Mutations in an antibody Fv modelled against ribonuclease VapC

The starting design is an antibody Fv that sits on a largely helical surface of ribonuclease VapC from Actinomycetes.

Target sequence: MIYLDTAALVKLIRHEAESAALVDWLDERQGTVLVTSTLAEVEVSRALLRSDPGLLTDVPAVMARVAKYEIDDVVRRTAAAYPSPDLRSLDAIHLATAHAVFGRQLTSFVTYDKRLLAVAEALGLPTDSPGAAGPATP

Starting design: VH: QVQLVQSGAEVKKPGASVKVSCKASGYTFSSNYMHWVRQAPGQGLEWMGYIQPRYEYTKYNEKFKGKATMTSDTSASTAYMELSSLRSDDTAVYYCARRSEDTGGSWAYWGQGTTVTVSS VL: DIVMTQSPSTLSASVGDRVTITCKASQSTNGPLAWYQQKPGKAPKLLISDVSKLQSGVPSRFSGSGSGTEFTLTISSLQPDDFATYFCQQQGWSTSTFGQGTKLEIK

A model of the two together, with the target as the first chain:
């Protein structure tokens, strides 16, 4: 499974610097299930409404291709328990969904937030940021 | 309401170039990808690539890199596909196509096609 | 890239027949899978999106199914208007691939 956070999902709708690399990376992995949090259903629409409201009509097509996991008790308890004081609540929900729900089934946690990447790597999660500057991580 | 109207048929000699146009109406041209498809006589459909007009971002099928150039003019709501160094095996019908809003990325809107004939 | 292989390449059938056309992907895919009908001299017409979603105005005798590597288009009772060429289409996030087509001819 590949976990996509909100910033990654927005790059599939709004053309950004990393968007070309991200879609190519996903096209090489078309047999892998894509997953995210139900939080992303809110965040993607809010982000596009602020920046490019005309792109809101593309949200359903992208979100239909990604399985969404509810913010249940396990996710909430895990998100609340992360010790890093710099981890924001919404980022903690994404991380907890990827880490506590999918764990070893996860082939990548995809985000472009450097703080979130650092926490995910410290937890031993596989991470990727296709098109971001720097070395690829296994 | 969505309509894609392509330029007329072209007859060209080997080595020439051709520029096919696709004029769009009934939607926000700049916000939508435009795909190009080739169909050689008696053959199937081949995806050539797309353009996103707002950013002029293009993606080409590797087979057509260096052969096809996709551009757009947002003020005219028109996409263009240029073929260079034409050969007889470039003889085909060329379509523009657009993704449907409600189909998860499938294409409900097609131009009528432009026949390009390359003869020596 | 994913290669889509259709079978059969040509199908002869009579009005009222049940016909099945198959598309096989070279590797498993979770992307949208569509079916198009094309008549001579016309642009392709979208029949089915997302494996099984029938498009508005398409007769209910058309249906789609499948997952992973194998997808089918079924026409439950062939009508005269159904003699055409049919294409499947698989979509990635930035690329697209068509099957080679199946010509459905009157027997």
């Amino acid at each position: 499974m590949i976990y996509l956070d909100t910033a990654a999902l927005v790059k599939l709708i709004r053309h950004e610097a990393e968007s070309a690399a991200l879609v190519d990376w996903l096209d090489e992995r078309q047999g892998t299930v894509l997953v995210t949090s139900t939080l992303a259903e809110v965040e993607v629409s809010r982000a596009l409404l602020r920046s490019d409201p005309g792109l809101l009509t593309d949200v359903p097509a992208v979100m239909a291709r990604v399985a969404k996991y509810e913010i249940d008790d396990v996710v909430r308890r895990t998100a609340a328990a992360y010790p890093s004081p710099d981890l924001r609540s919404l980022d903690a929900i994404h991380l907890a969904t990827a880490h506590a729900v999918f764990g070893r089934q996860l082939t990548s946690f995809v985000t472009y937030d450097k703080r979130l990447l650092a926490v995910a790597e410290a937890l031993g999660l596989p991470t990727d940021s296709p098109g971001a500057a720097g070395p690829a991580t296994p | 309401q969505v309509q894609l109207v392509q330029s007329g048929a072209e007859v060209k000699k080997p080595g020439a170039s051709v520029k096919v146009s696709c004029k769009a109406s009934g939607y926000t041209f700049s916000s939508n990808y435009m795909h190009w498809v080739r169909q050689a006589p008696g053959q199937g459909l081949e995806w050539m690539g797309y353009i996103q007009p707002r950013y002029e971002y293009t993606k080409y099928n590797e087979k057509f890199k260096g052969k096809a150039t996709m551009t757009s003019d947002t003020s005219a709501s028109t996409a263009y596909m240029e073929l260079s160094s034409l050969r007889s095996d470039d003889t085909a019908v060329y379509y523009c196509a657009r993704r449907s809003e409600d189909t998860g990325g499938s294409w409900a809107y097609w131009g009528q096609g432009t026949t390009v004939t390359v003869s020596s | 890239d994913i290669v889509m292989t259709q079978s059969p390449s040509t199908l002869s059938a009579s009005v009222g027949d049940r016909v099945t056309i198959t598309c096989k992907a070279s590797q498993s895919t979770n992307g949208p899978l569509a079916w198009y009908q094309q008549k001579p001299g016309k642009a392709p017409k979208l029949l089915i999106s997302d494996v099984s979603k029938l498009q508005s105005g398409v007769p209910s005798r058309f249906s789609g199914s499948g997952s992973g590597t194998e997808f089918t288009l079924t026409i439950s009772s062939l009508q005269p208007d159904d003699f055409a060429t049919y294409f499947c289409q698989q979509q990635g996030w930035s690329t697209s691939t068509f099957g080679q087509g199946t010509k459905l001819e009157i027997k």

HC and LC denote the binder's heavy and light chains, each numbered sequentially rather than by an antibody scheme. CDR-H2 meets target H15, A20, D24 and D52, while CDR-L1 follows the target loop at Q30 and G31. CDR-L3 hydrogen-bonds to target D27 and R65 and sets LC W93 among mostly hydrophobic side chains. All structures are computed, and every verdict on binding is a prediction from the modelled interface, not a measurement. Each variant is made from, and compared with, the best design so far, called the parent.

(1) LC G92->E adds an acidic side chain to a CDR-L3 glycine whose backbone hydrogen-bonds to target R65. The modelled interface deteriorates sharply, and the parent is kept. No reliable pose emerges. Glutamate might seem a natural partner for the arginine, but it probably lacks room here and may be repelled by nearby target D27.

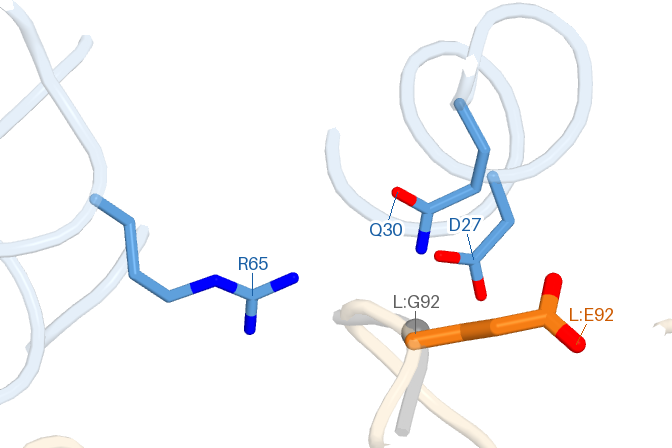
LC G92->E with target D27, Q30 and R65; close-ups show the old side chain in gray, the new one in orange and target residues in blue. Each close-up shows one of several predicted models, with close polar atoms joined by dashes; only those that persist from model to model count as bonds in the text.

(2) This variant combines HC R99->Y, LC N30->P and LC T95->S. HC R99 has no stable target contact, LC N30 hydrogen-bonds to the backbone of target Q30 and G31, and LC T95 grazes target D27. The result is a large deterioration, with no dependable pose. Proline lacks both a backbone NH and a polar side chain, so it could undo the pairing of the loops, although its effect is not isolated.

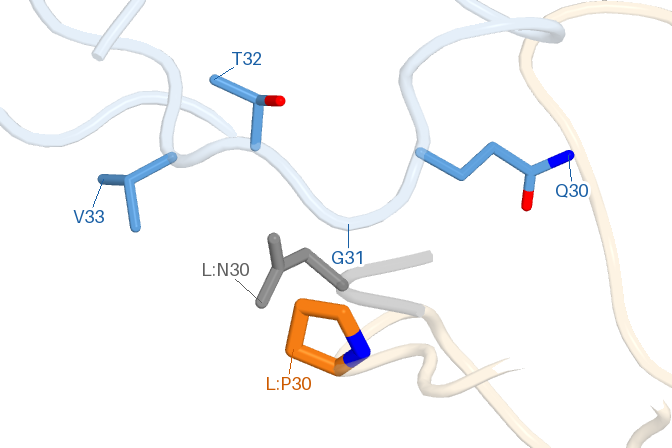
LC N30->P beside target Q30, G31, T32 and V33.

(3) HC Y57->R replaces a CDR-H2 ring that rests against target H15 and A20. The modelled interface is essentially unchanged, and the mutation is not adopted. Arginine still lies against target H15 and adds a hydrogen bond to it, which may offset the lost contact with target A20.

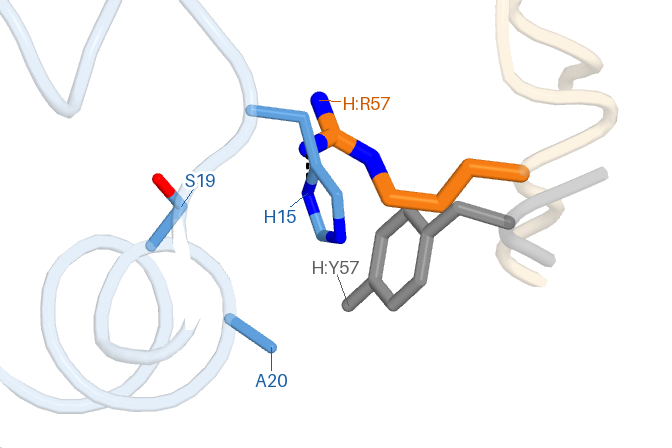
HC Y57->R with target H15, S19 and A20.

(4) LC S94->Y enlarges a CDR-L3 residue that touches target V23 and hydrogen-bonds to target D27 through both backbone and side chain. The modelled interface deteriorates severely, so serine stays. The variant cannot be placed with confidence. A likely cause is that the ring does not fit where the loop runs close to the target helix.

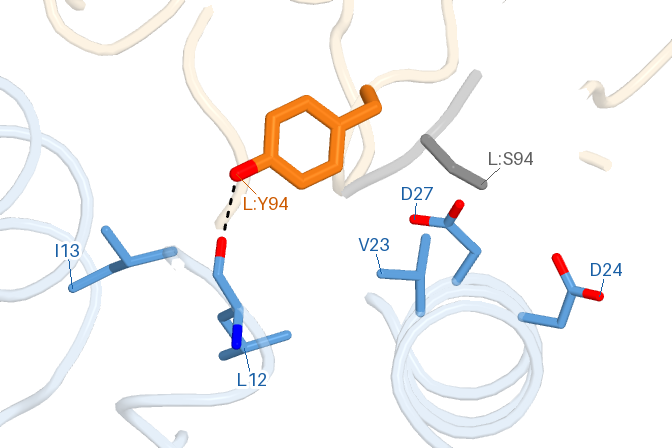
LC S94->Y with target L12, I13, V23, D24 and D27.

(5) LC G92->S puts a small polar side chain on the glycine whose backbone bonds to target R65. The modelled interface holds level, and the parent remains. Serine bonds to target D27 instead, and HC R99 gains contact with target D58. Meanwhile LC S28 and N30 lose hydrogen bonds to target G31, as does LC Q90 to target Q30. A small residue apparently fits, with gains and losses cancelling.

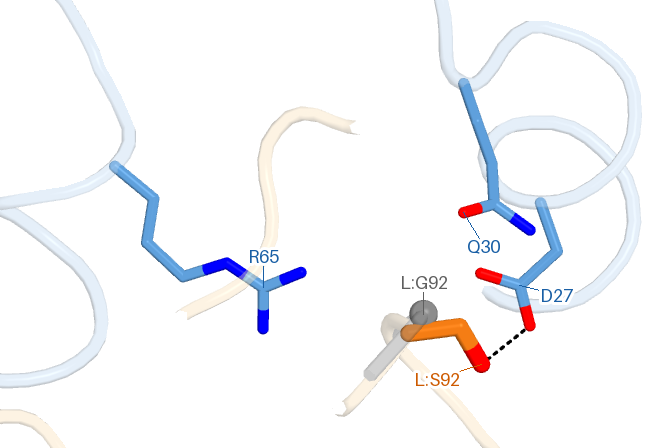
LC G92->S with target D27, Q30 and R65.

(6) HC S31->K, HC R54->K and LC S94->R are made together. HC S31 brushes target L55 and D58, HC R54 forms a salt bridge with target D52, and LC S94 meets target V23 and D27. A steep deterioration follows, leaving no trustworthy pose. Crowding at LC position 94 would agree with variant 4, but the HC mutations may also contribute.

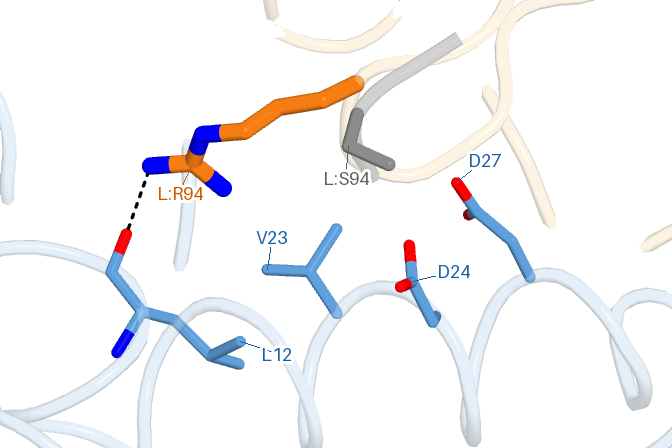
LC S94->R with target L12, V23, D24 and D27.

(7) HC S31->R, HC K59->N and LC P32->Y alter, respectively, a marginal contact with target L55 and D58, a salt bridge to target D24 and packing against target R65. The modelled interface deteriorates greatly, and the variant is dropped. Its pose is too uncertain to show why. Loss of the charge pair and added bulk beside target R65 are both plausible.

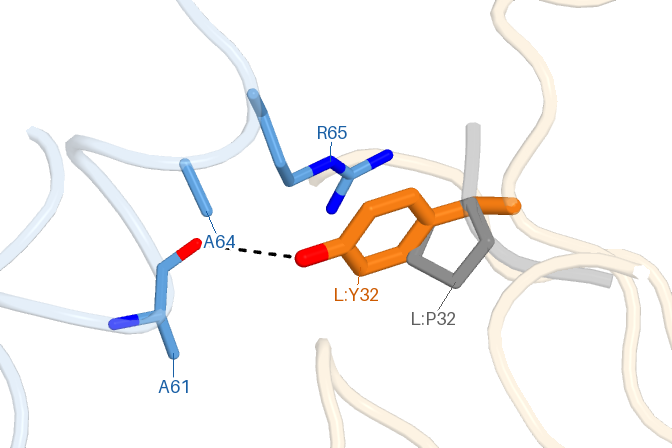
LC P32->Y with target A61, A64 and R65.

(8) LC S28->P, LC T29->I and LC G92->Y change residues that hydrogen-bond to target G31, Q30 and R65, respectively. Deterioration is severe, and no credible pose results. Tyrosine at LC position 92 may meet the size limit inferred for glutamate, while proline could distort CDR-L1. These effects cannot be separated.

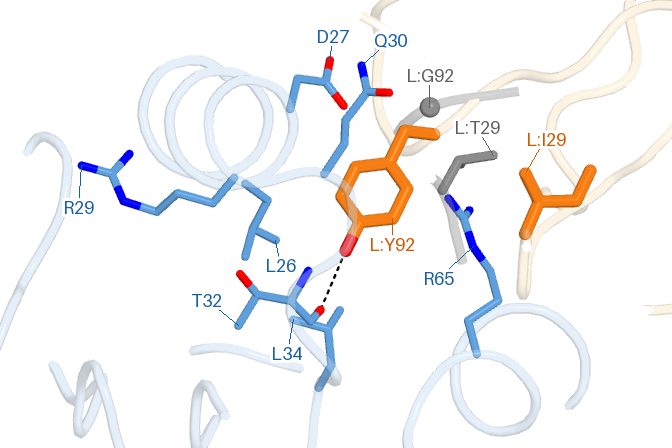
LC G92->Y and LC T29->I with target L26, D27, R29, Q30, T32, L34 and R65.

(9) HC Y55->F removes the hydroxyl from a CDR-H2 ring lying against target H15. The modelled interface neither improves nor deteriorates appreciably, so the parent stands. Phenylalanine keeps that contact and reaches target L55, while HC E101 comes against target T57. The hydroxyl seems dispensable, and the added contacts bring no evident benefit.

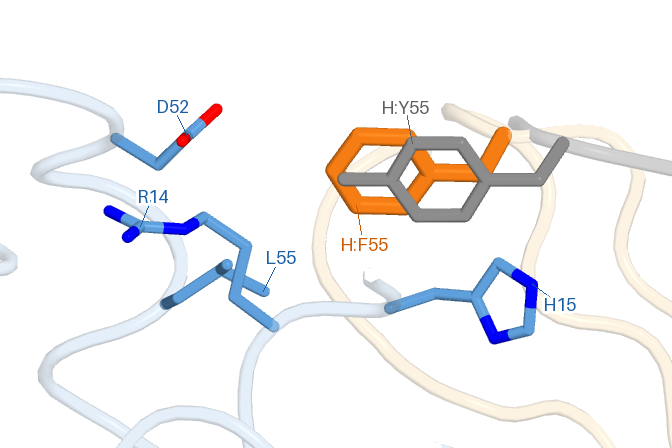
HC Y55->F with target R14, H15, D52 and L55.

(10) HC Y57->F makes the same substitution in the ring that touches target H15 and A20. There is no clear change in the modelled interface, and tyrosine is retained. Both contacts persist. Together with variant 3, this suggests that the position offers a packing surface that several large side chains can supply.

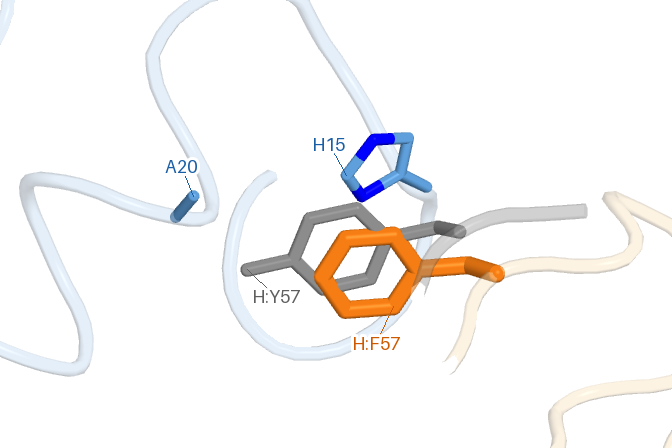
HC Y57->F with target H15 and A20.

(11) This variant carries LC N30->Q, LC Q90->T and LC W93->S. LC N30 and Q90 hydrogen-bond to target Q30, and LC W93 nestles among target L12, V23, L26, L34, V62 and R65. The modelled interface deteriorates drastically, with no reliable pose. Serine cannot cover the hydrophobic surface that an indole does, which is the likeliest cause, though the other mutations may share responsibility.

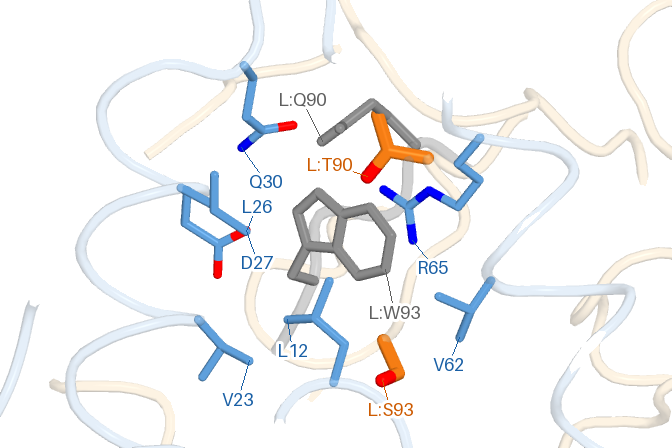
LC W93->S and LC Q90->T, with the variant laid onto the parent's pose, among target L12, V23, L26, D27, Q30, V62 and R65.

(12) HC Q52->I replaces a polar CDR-H2 residue that has no consistent contact with the target. The modelled interface improves, and this variant becomes the parent. Isoleucine only grazes target H15, and HC E101 settles against target T57. These contacts explain little, since the latter also appears in variant 9 without benefit. The branched, nonpolar side chain may help to steady the loop.

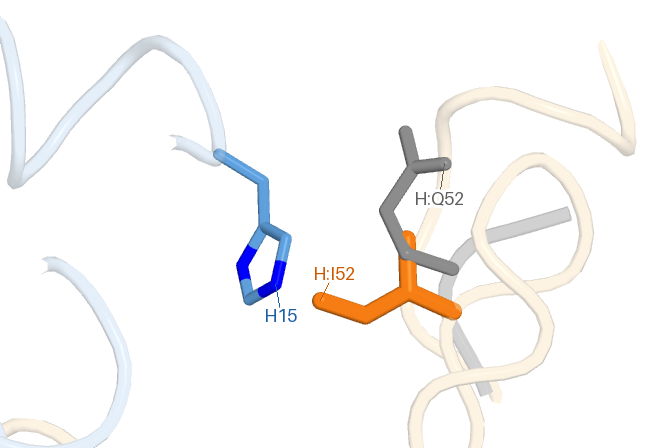
HC Q52->I beside target H15.

(13) HC P53->I, HC E101->D and LC P32->G are applied to the new parent. HC P53 makes no lasting target contact, HC E101 touches target T57 near the like-charged target D58, and LC P32 leans on target R65. The modelled interface deteriorates, and the mutations are discarded. Neither isoleucine nor glycine engages the target, and aspartate loses target T57 while staying close to target D58. LC T29 also loses its hydrogen bond to target Q30. Reduced packing with unrelieved repulsion could account for the decline.

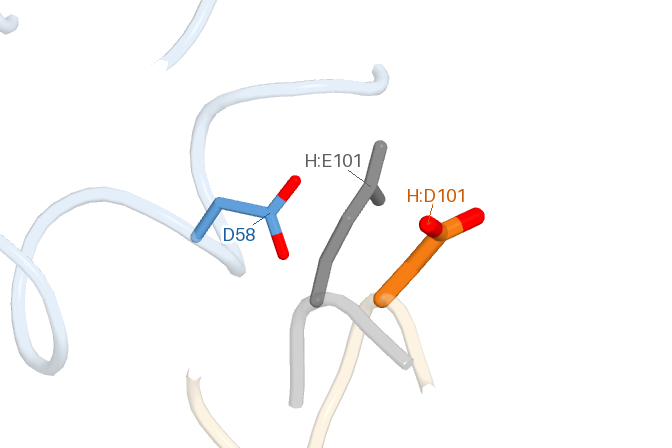
HC E101->D near target D58, with the parent laid onto the variant's pose.

(14) HC E101->D, LC G92->E and LC T95->S affect packing against target T57, a backbone bond to target R65 and a faint contact with target D27, respectively. The modelled interface deteriorates heavily, and no pose can be trusted. LC G92->E does comparable damage alone in variant 1, so it is probably sufficient here.

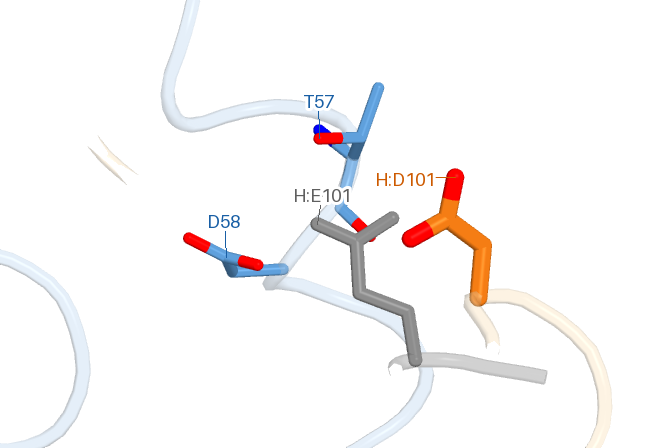
HC E101->D with target T57 and D58.

(15) HC Y55->D, HC G105->F and LC P32->N are made together. HC Y55 lies against target H15, HC G105 in CDR-H3 has no stable target contact, and LC P32 touches target R65. The modelled interface improves, and all three mutations pass into the parent. Phenylalanine covers target A61, V62 and R65, asparagine keeps the contact with target R65 and adds a hydrogen bond, and aspartate still meets target H15. LC T29 loses its bond to target Q30, and LC S94 its side-chain bond to target D27. New packing and polar contact along the helix probably outweigh these losses, but no single mutation can be credited.

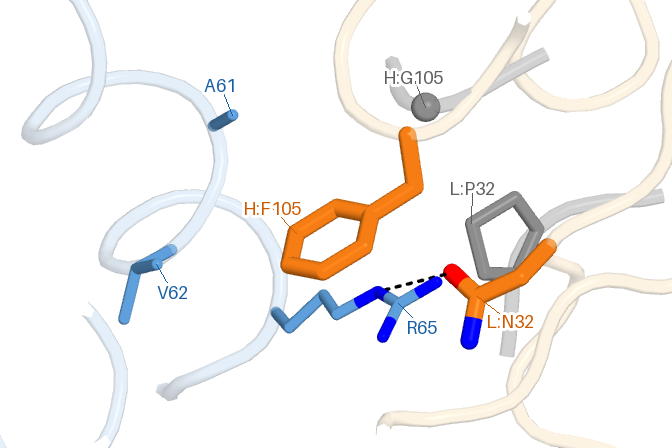
HC G105->F and LC P32->N with target A61, V62 and R65.

(16) This variant combines HC S31->N, HC E101->D and LC T29->I. HC S31 skims target L55, HC E101 rests on target T57, and LC T29 lightly touches target Q30 and G31. The modelled interface stays about the same, and the parent is kept. Asparagine packs against target L55, aspartate gives up target T57 and sits near the negative charge of target D58, and isoleucine remains marginal. A small gain may balance a small loss.

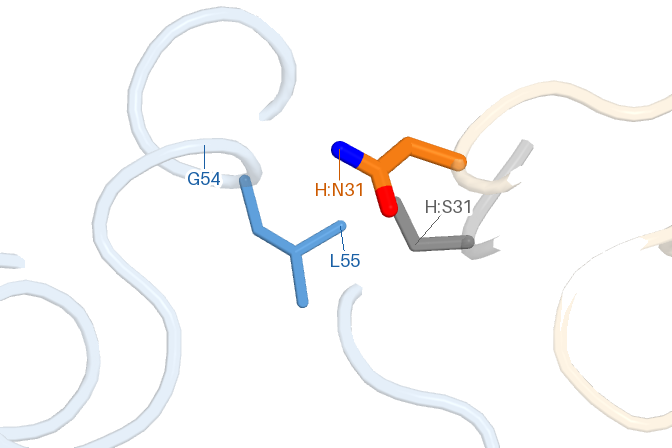
HC S31->N with target G54 and L55.

The best design overall is variant 15, which carries HC Q52->I, HC Y55->D, HC G105->F and LC P32->N. Its modelled interface is greatly improved over the start, and its pose is predicted with confidence.

Final design: VH: QVQLVQSGAEVKKPGASVKVSCKASGYTFSSNYMHWVRQAPGQGLEWMGYIIPRDEYTKYNEKFKGKATMTSDTSASTAYMELSSLRSDDTAVYYCARRSEDTGFSWAYWGQGTTVTVSS VL: DIVMTQSPSTLSASVGDRVTITCKASQSTNGNLAWYQQKPGKAPKLLISDVSKLQSGVPSRFSGSGSGTEFTLTISSLQPDDFATYFCQQQGWSTSTFGQGTKLEIK

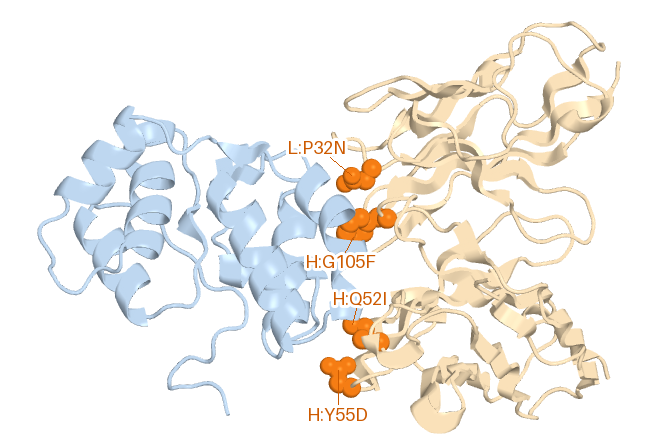
The whole final complex, with the target in pale blue, the binder in pale orange and side chains that differ from the start as orange spheres.

Against this target, the predictions favor aromatic packing bordered by polar contacts. LC W93 occupies the hydrophobic patch around target L12, V23, L26, L34 and V62, and HC F105 extends the coverage to target A61. Both rings touch target R65, which hydrogen-bonds to LC N32 and the backbone of LC Q91 and G92. The backbone of LC S94 and T95 bonds to target D27, and LC Q90 bonds to target Q30. The basic residues HC R54, K59 and R99 pair with target D52, D24 and D58, respectively, although none is tested alone. Near target H15, isoleucine is favored over glutamine at HC position 52, while HC positions 55 and 57 accept varied chemistry.

The predictions most clearly favor keeping the neighbours of LC W93 small, with glycine or serine at LC position 92 and serine at LC position 94, and avoiding large side chains at either. On the weaker evidence of combined mutations, they also disfavor shrinking LC W93, introducing proline at LC position 28 or 30, placing glycine or tyrosine at LC position 32, and removing the charge of HC K59.